Redesigning a helical minibinder against a DUF433 domain

The surface covered here is a strongly charged patch of helices and loops on a DUF433 domain-containing protein from the Rhizobium/Agrobacterium group. One side is rich in arginine, the other in acidic residues, with a tyrosine and a proline at the acidic end. The binder is a 93-residue helical minibinder that lays its first two helices across this patch.

Target sequence: MSELHRITFDPHICSGRPTIRGLRVRVKDVLELLASGATHEEILEDYPLLEAPDIVAALEYAARQSDHTVLRVA

Starting binder sequence: SLEDHKQILHLMKVVIKRFRNGKIEAGIKRLKFVAKKGIELFEEEGMDKLLSLAKKLLSMIEAGASVKDLTPFLREIEKEVSAEIKEMKEAMQ

Predicted structure:
């Protein structure tokens, strides 16, 4: 169900930024490609070592991060 | 790093392939992504010439430059990135 296990954090890879399965592909890279209008197929062409679930993982990670509450007063 | 420069070069080749296949709009959009990625990398690594070239590339894309205007500039950047990769390989090996 969840693909979040594909998100990795290694201080030796992209300065510890969130990456895909230890590859030098940041979640940010995948998200920026999607925001530019790239299809999933085009992204997999750009990064042949990526798999379709990796793109889902990047989106799941971003969804979690965007749902953070900064300040909420009840 | 060497792997980050190799990724930039690979992505540039993907853009060129899209232009050859008549996918001009898709190629330009990807090139914008490549330019932004290059700016981050070259700034972080202190590569002033490549940083200047990447910033100019992004500016040209945002101004609506055609593939015809972009192509000679892409060749220059590709040559410089390839030269950096070669230097890195020799220094590390």
């Amino acid at each position: 169900m969840s693909e979040l296990h594909r998100i990795t954090f290694d201080p030796h890879i992209c300065s510890g930024r969130p990456t895909i399965r230890g590859l030098r592909v940041r979640v940010k890279d995948v998200l920026e490609l999607l925001a530019s209008g790239a299809t999933h197929e085009e992204i997999l062409e750009d990064y042949p070592l990526l798999e379709a679930p990796d793109i889902v993982a990047a989106l799941e990670y971003a969804a979690r991060q965007s749902d953070h509450t900064v300040l909420r007063v009840a | 790093s060497l792997e980050d420069h190799k990724q930039i070069l690979h992505l540039m080749k993907v853009v060129i392939k899209r232009f050859r296949n008549g996918k001009i709009e898709a190629g330009i959009k990807r090139l914008k992504f490549v330019a932004k990625k290059g700016i981050e990398l070259f700034e972080e690594e202190g590569m002033d010439k490549l940083l200047s070239l990447a910033k100019k590339l992004l500016s040209m894309i945002e101004a609506g430059a055609s593939v015809k205007d972009l192509t000679p500039f892409l060749r220059e950047i590709e040559k410089e990135v390839s030269a950096e990769i070669k230097e890195m390989k020799e220094a590390m090996q």

The target's basic side comprises R17, R24 and R26, with K28 nearby. Its acidic side comprises E42, E45 and D46, next to Y47 and P48, while D29, E32, L33 and S36 lie on a helix between them. In the starting model, binder helix 1 placed D4 in a salt bridge with the target's R24 and R18 in salt bridges with E45 and D46. The side chains of Q7 and H10 hydrogen-bonded to the target's backbone at R24 and D46, and L11 lay against D46 and Y47. From binder helix 2, R30 paired with the target's E42 and D46, F33 covered D29, E32 and L33, K37 paired with D29, and E40 paired with R26 and K28. All structures, gains, losses and neutral results described here are computational estimates, not measurements.

The first mutant carried L to I at position 11, on binder helix 1. Predicted binding was unchanged, so the starting design remained the baseline. Both side chains lay against the target's D46 and Y47. They are greasy and equal in size, which probably explains the tie. Nearby, the binder's S1 gained a hydrogen bond to R24, and H10 moved its bond from the backbone of D46 to that of E45.

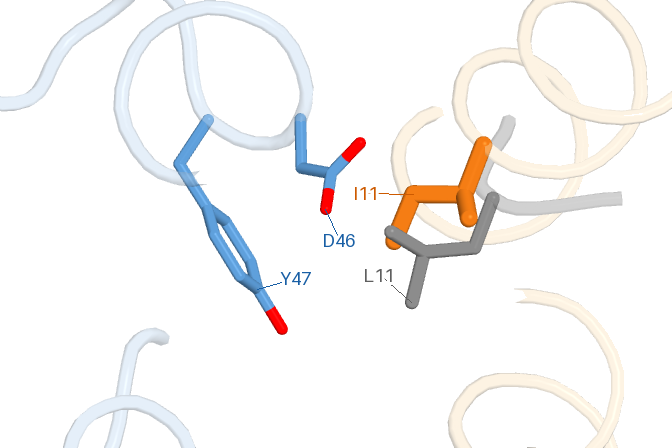
Binder position 11 with L (gray) changed to I (orange), beside the target's D46 and Y47 (blue). Throughout, dashed lines are the polar contacts of just the one model drawn; the text counts only contacts that most of the models share.

The next substitution was K to Y at position 29, on binder helix 2. It was computed to be unfavorable, and the baseline stayed. The lysine had only grazed the target's S36. The mutant gave no reliable model of the complex, so its new contacts cannot be read. The bulk and rigidity of the aromatic ring may have suited this edge poorly.

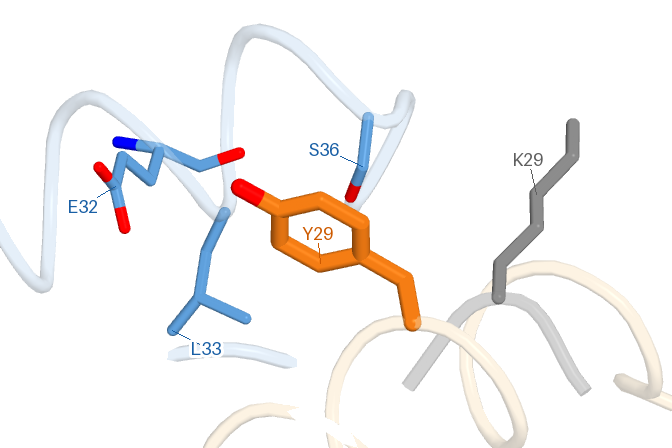
Binder position 29 with K changed to Y, near the target's E32, L33 and S36.

Two substitutions then came together: H to Y at position 10 and A to F at position 26. The pair was expected to reduce affinity and was not kept. H10 had hydrogen-bonded to the backbone of the target's D46, while the small A26 sat at the margin of E42. Both replacements are larger and aromatic, so crowding is a possible cause. The complex was not modelled with confidence, and the two effects cannot be separated.

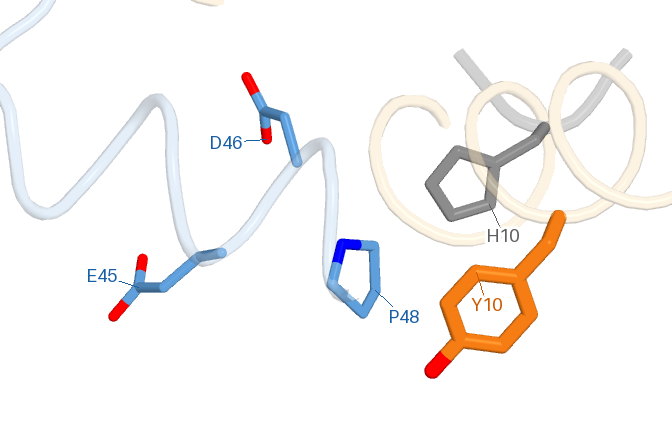
Binder position 10 with H changed to Y, near the target's E45, D46 and P48.

Another double mutant combined E to Q at position 3 with L to R at position 41. The modelled interaction got stronger, and this mutant became the new baseline. Neither new side chain did much directly: Q3 and R41 each touched the target's R24 only lightly. The clearer changes were elsewhere. The side chain of Q7 now bonded to the backbone of D46, and H10 bonded to the backbone of E45 and lay against D46, while E40 lost its salt bridge with K28. The contacts do not show which substitution helped.

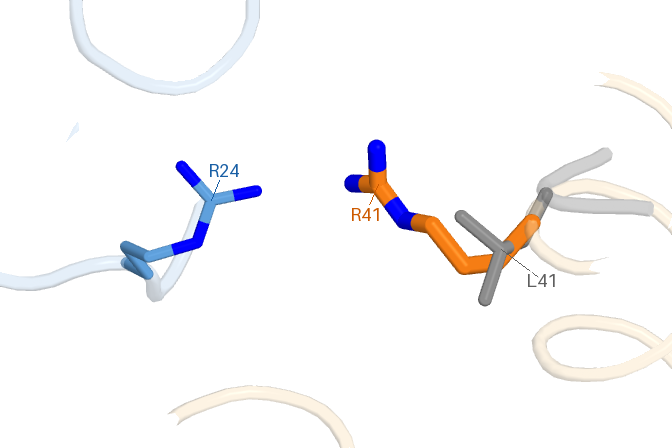
Binder position 41 with L changed to R, near the target's R24.

K to Q at position 6 was then paired with D to E at position 69. Predicted binding did not change, and the baseline was retained. Neither position had a steady contact with the target before or after, position 69 being on binder helix 4. That distance from the interface is the likely reason for the neutral result.

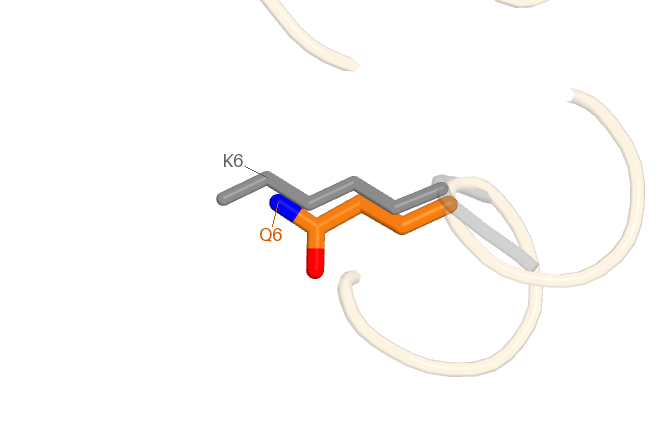
Binder position 6 with K changed to Q, where no target residue is close enough to be drawn.

At position 30, on binder helix 2, R was changed to D. This was computed to be strongly unfavorable, and the substitution was dropped. The arginine had paired with the target's E42 and D46 and rested on L33. An aspartate reverses the charge, so repulsion from those acids probably replaced attraction. No trustworthy complex was predicted for the mutant.

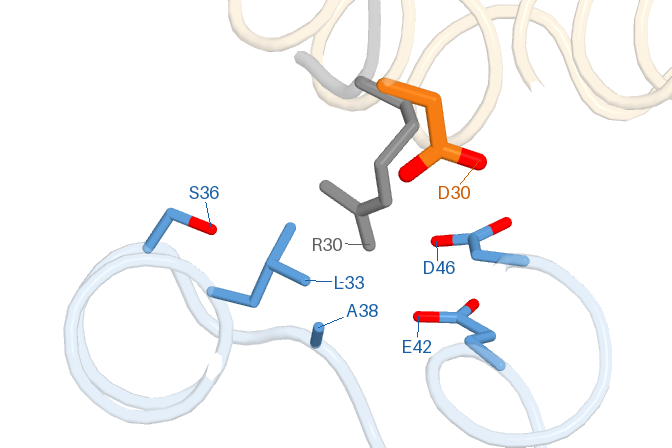
Binder position 30 with R changed to D, laid onto the earlier design's pose near the target's L33, S36, A38, E42 and D46.

The next mutant had R to Y at position 18, on binder helix 1. Predicted binding was sharply reduced, leaving the baseline as it was. In the baseline, R18 formed salt bridges with the target's E45 and D46, lay against E42 and hydrogen-bonded to its backbone. Tyrosine has no positive charge to offer these acids, which likely accounts for much of the loss, although the mutant's own pose was uncertain.

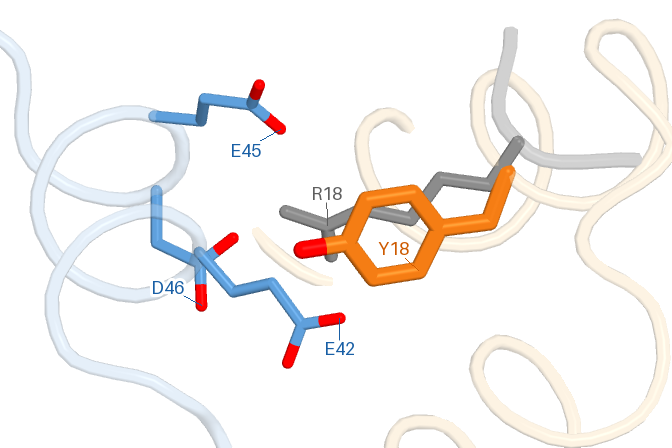
Binder position 18 with R changed to Y, near the target's E42, E45 and D46.

A to E at position 83 changed a residue on binder helix 4. Predicted binding was unchanged, and the baseline stood. Neither side chain reached the target, which fits the result. The only listed difference was a lost hydrogen bond between the binder's R18 and the backbone of E42, with no visible cost.

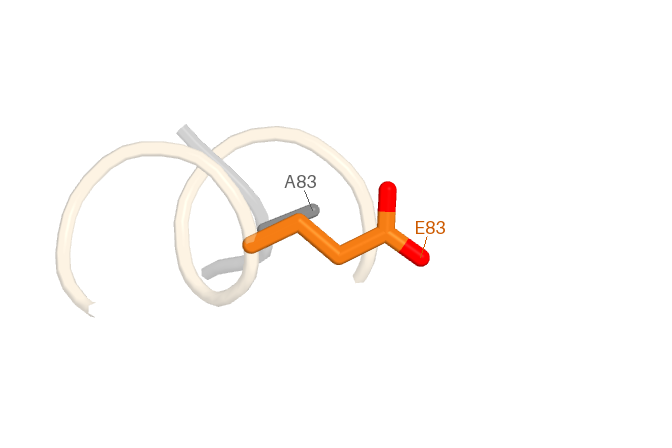
Binder position 83 with A changed to E, where no target residue is close enough to be drawn.

R to L at position 41 undid one half of the earlier double substitution while leaving Q3 in place. It was expected to reduce affinity, so R41 was kept. This isolates a preference for arginine over leucine here, at least alongside Q3. The reason is less clear, because R41 only skimmed the target's R24, which is also positive. With leucine, the binder's Q7 lost its bond to the backbone of D46, R18 its bond to the backbone of E42, and V14 its contact with E45.

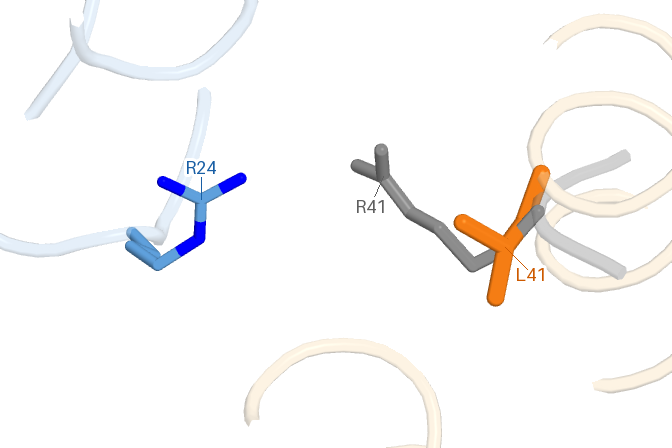
Binder position 41 with R changed to L, near the target's R24.

Position 18 came up again, this time as R to E. The mutant was computed to be far weaker than the baseline, which did not change. Glutamate would face the target's E42, E45 and D46 with a matching negative charge, so repulsion is a sensible inference. Again, no dependable pose was available.

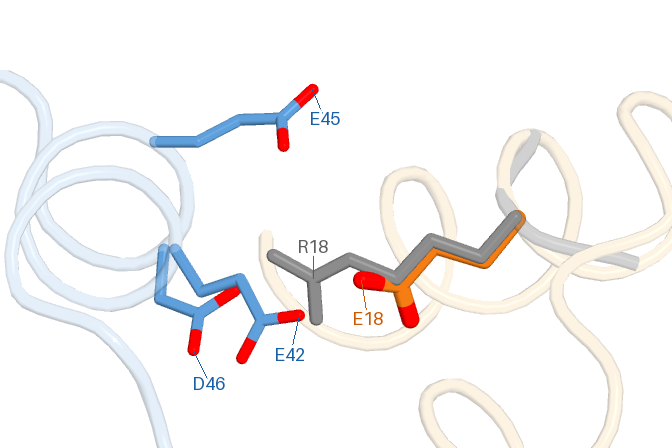
Binder position 18 with R changed to E, laid onto the earlier design's pose near the target's E42, E45 and D46.

Q to S at position 7 and F to Y at position 33 were introduced together. The modelled interaction got much weaker, and neither was carried forward. The side chain of Q7 had bonded to the backbone of the target's D46 and rested on Y47, while F33 covered D29, E32 and L33. Serine is shorter, and tyrosine adds a polar group to a greasy contact; either could have hurt. The pair does not reveal which did, and the mutant's pose was unclear.

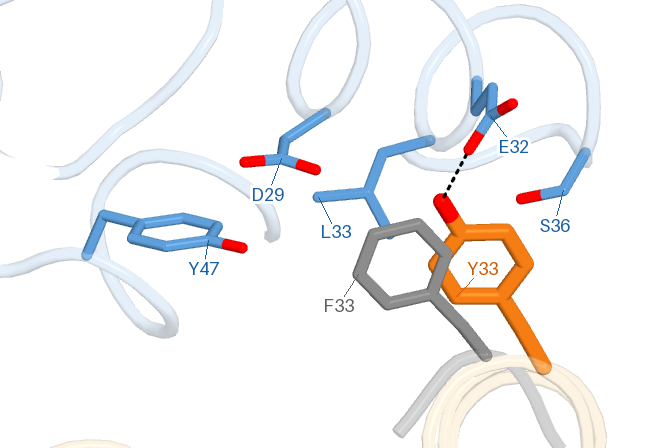
Binder position 33 with F changed to Y, near the target's D29, E32, L33, S36 and Y47.

L to M at position 11 returned to a site seen earlier. Predicted binding improved, and M11 entered the baseline. Both side chains lay against the target's D46, so the contact itself barely explains the gain; methionine's greater flexibility may have eased the fit. Around it, Q7 switched its bond from the backbone of D46 to that of R24, and K37 lost a salt bridge with E32 but also moved away from the like-charged K28.

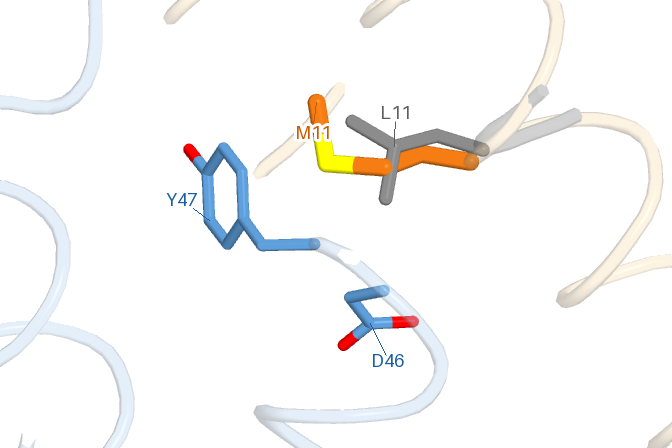
Binder position 11 with L changed to M, near the target's D46 and Y47.

A to E at position 83 was then repeated in this updated baseline. Predicted binding was again unchanged, and A83 stayed. The position still had no steady contact with the target, so the two neutral results agree.

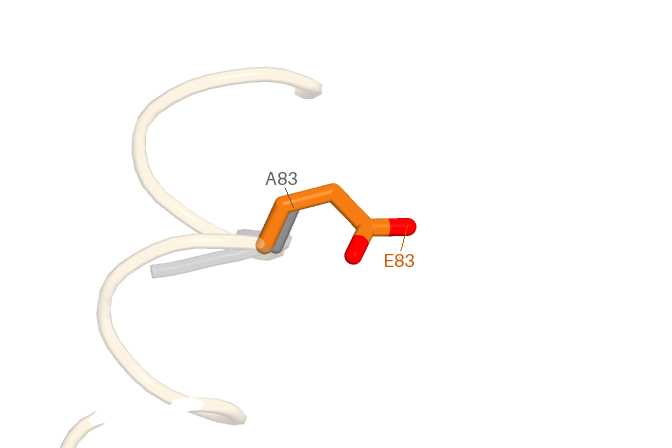
Binder position 83 with A changed to E in the updated baseline, with no target residue close enough to be drawn.

The next mutant carried D to L at position 4, near the start of binder helix 1. It was computed to be highly unfavorable, and D4 was retained. The aspartate had formed a salt bridge with the target's R24, whereas leucine made no steady contact. Losing that charge pair is the simplest explanation. The binder's R30 also lost its packing on D46.

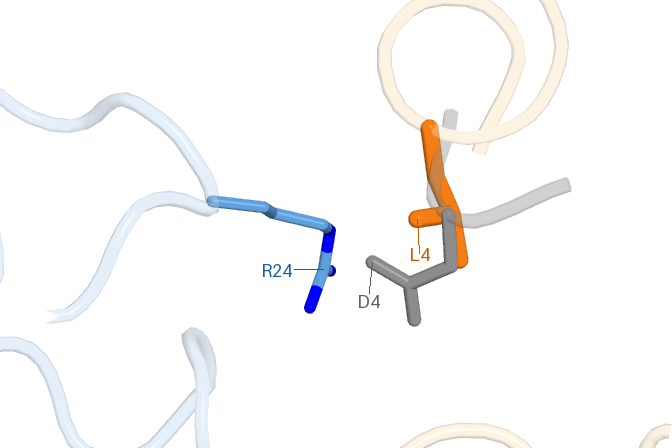
Binder position 4 with D changed to L, near the target's R24.

The same position was then changed from D to N. Affinity was again expected to fall sharply, and the baseline held. Asparagine is close to aspartate in size but carries no charge, and it too lost steady contact with R24. This suggests that the negative charge, rather than size alone, matters here. A new salt bridge between the binder's R41 and D29 did not compensate.

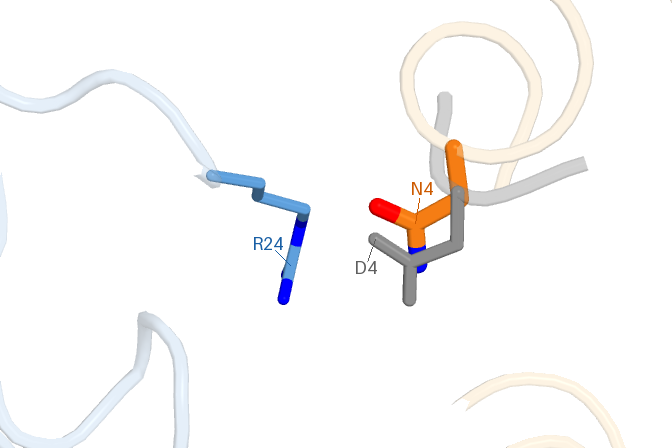
Binder position 4 with D changed to N, near the target's R24.

At position 14, on binder helix 1, V was replaced by M. The substitution was computed to be favorable, and the baseline now included M14. Both side chains lay against the target's E45. The longer methionine may cover more of that residue, but the contacts offer no clear account: M11 lost its packing on D46, K17 its salt bridge with E45, and R18 its packing on E42.

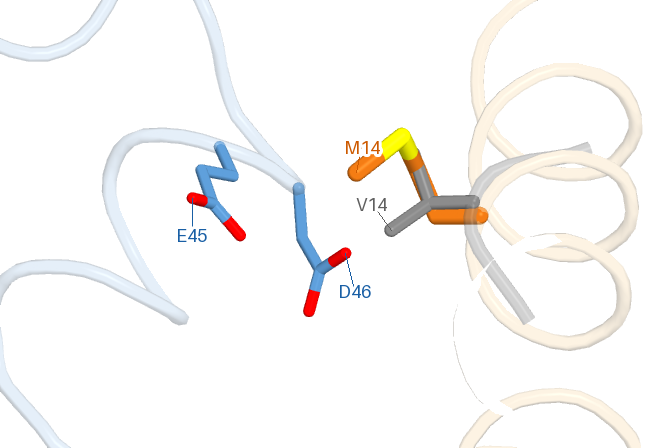
Binder position 14 with V changed to M, near the target's E45 and D46.

Q to A at position 7 tested that site by itself. Predicted binding was reduced, and Q7 remained. The glutamine had rested on the target's Y47, while alanine reached nothing steadily. Its short side chain probably left that part of the surface uncovered.

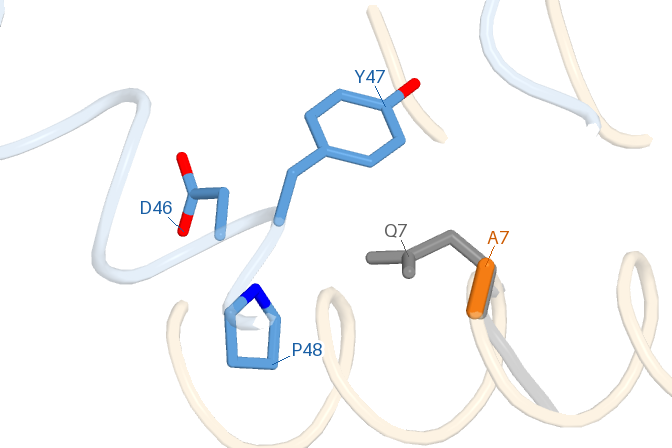
Binder position 7 with Q changed to A, near the target's D46, Y47 and P48.

R to L at position 30 revisited the middle of the interface. The modelled interaction got stronger, and L30 joined the baseline. This came despite the loss of salt bridges to the target's E42 and D46 and of packing on L33; leucine kept only its contact with D46. Meanwhile, R18 regained packing on E42, and the side chain of K29 bonded to the backbone of S36. Perhaps a greasy side chain is tolerated here where a negative one is not, with R18 still answering the acids.

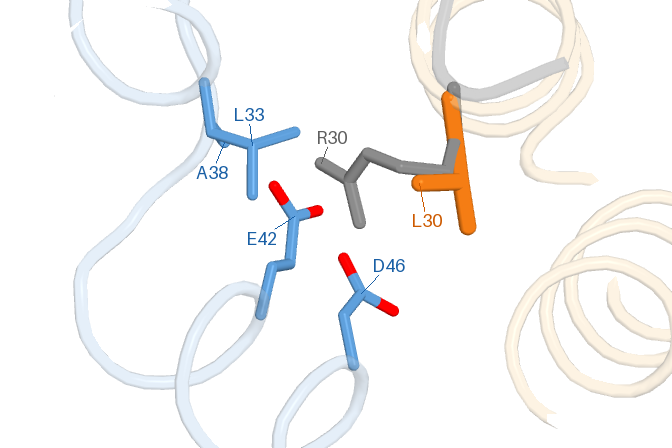
Binder position 30 with R changed to L, near the target's L33, A38, E42 and D46.

The best design overall was this last mutant, which carried Q3, M11, M14, L30 and R41. Its predicted binding was far better than that of the starting design, and its interface was modelled with confidence.

Best binder sequence: SLQDHKQILHMMKMVIKRFRNGKIEAGIKLLKFVAKKGIERFEEEGMDKLLSLAKKLLSMIEAGASVKDLTPFLREIEKEVSAEIKEMKEAMQ

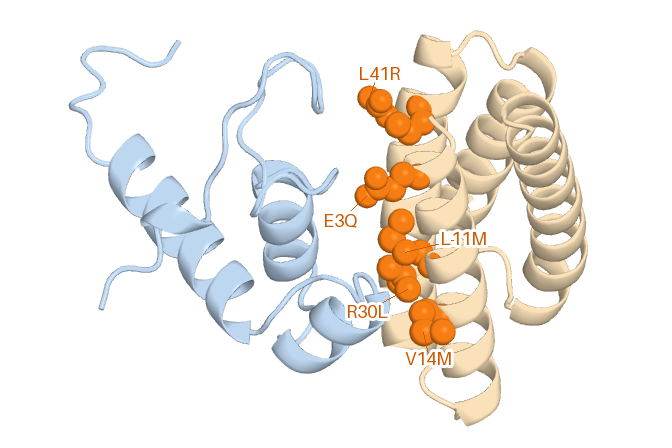
The whole final complex, with the target in pale blue, the binder in pale orange, and the side chains that differ from the start as orange spheres.

What this target wants, as far as the predictions go, is a binder whose charges mirror its own. Opposite R24, they favor an acid at position 4, since both leucine and asparagine were far worse. Opposite E42, E45 and D46, they favor arginine at position 18, where tyrosine and glutamate both failed badly. Position 30 should not be acidic, but it need not be positive: leucine was predicted to surpass arginine.

Between these charged anchors, the predictions favor flexible, greasy side chains on helix 1, with methionine ahead of leucine at position 11 and of valine at position 14. Position 7 favors glutamine over alanine, in keeping with its reach to Y47 and the nearby backbone. Position 41 favors arginine over leucine, though the contacts do not say why, and Q3 was never tested apart from R41. Tyrosine is best avoided at position 29. Keeping H10, A26 and F33 is prudent rather than proven, because their replacements were tried only in pairs. Positions 6, 69 and 83, away from the target, tolerated the changes tried and offered no predicted gain.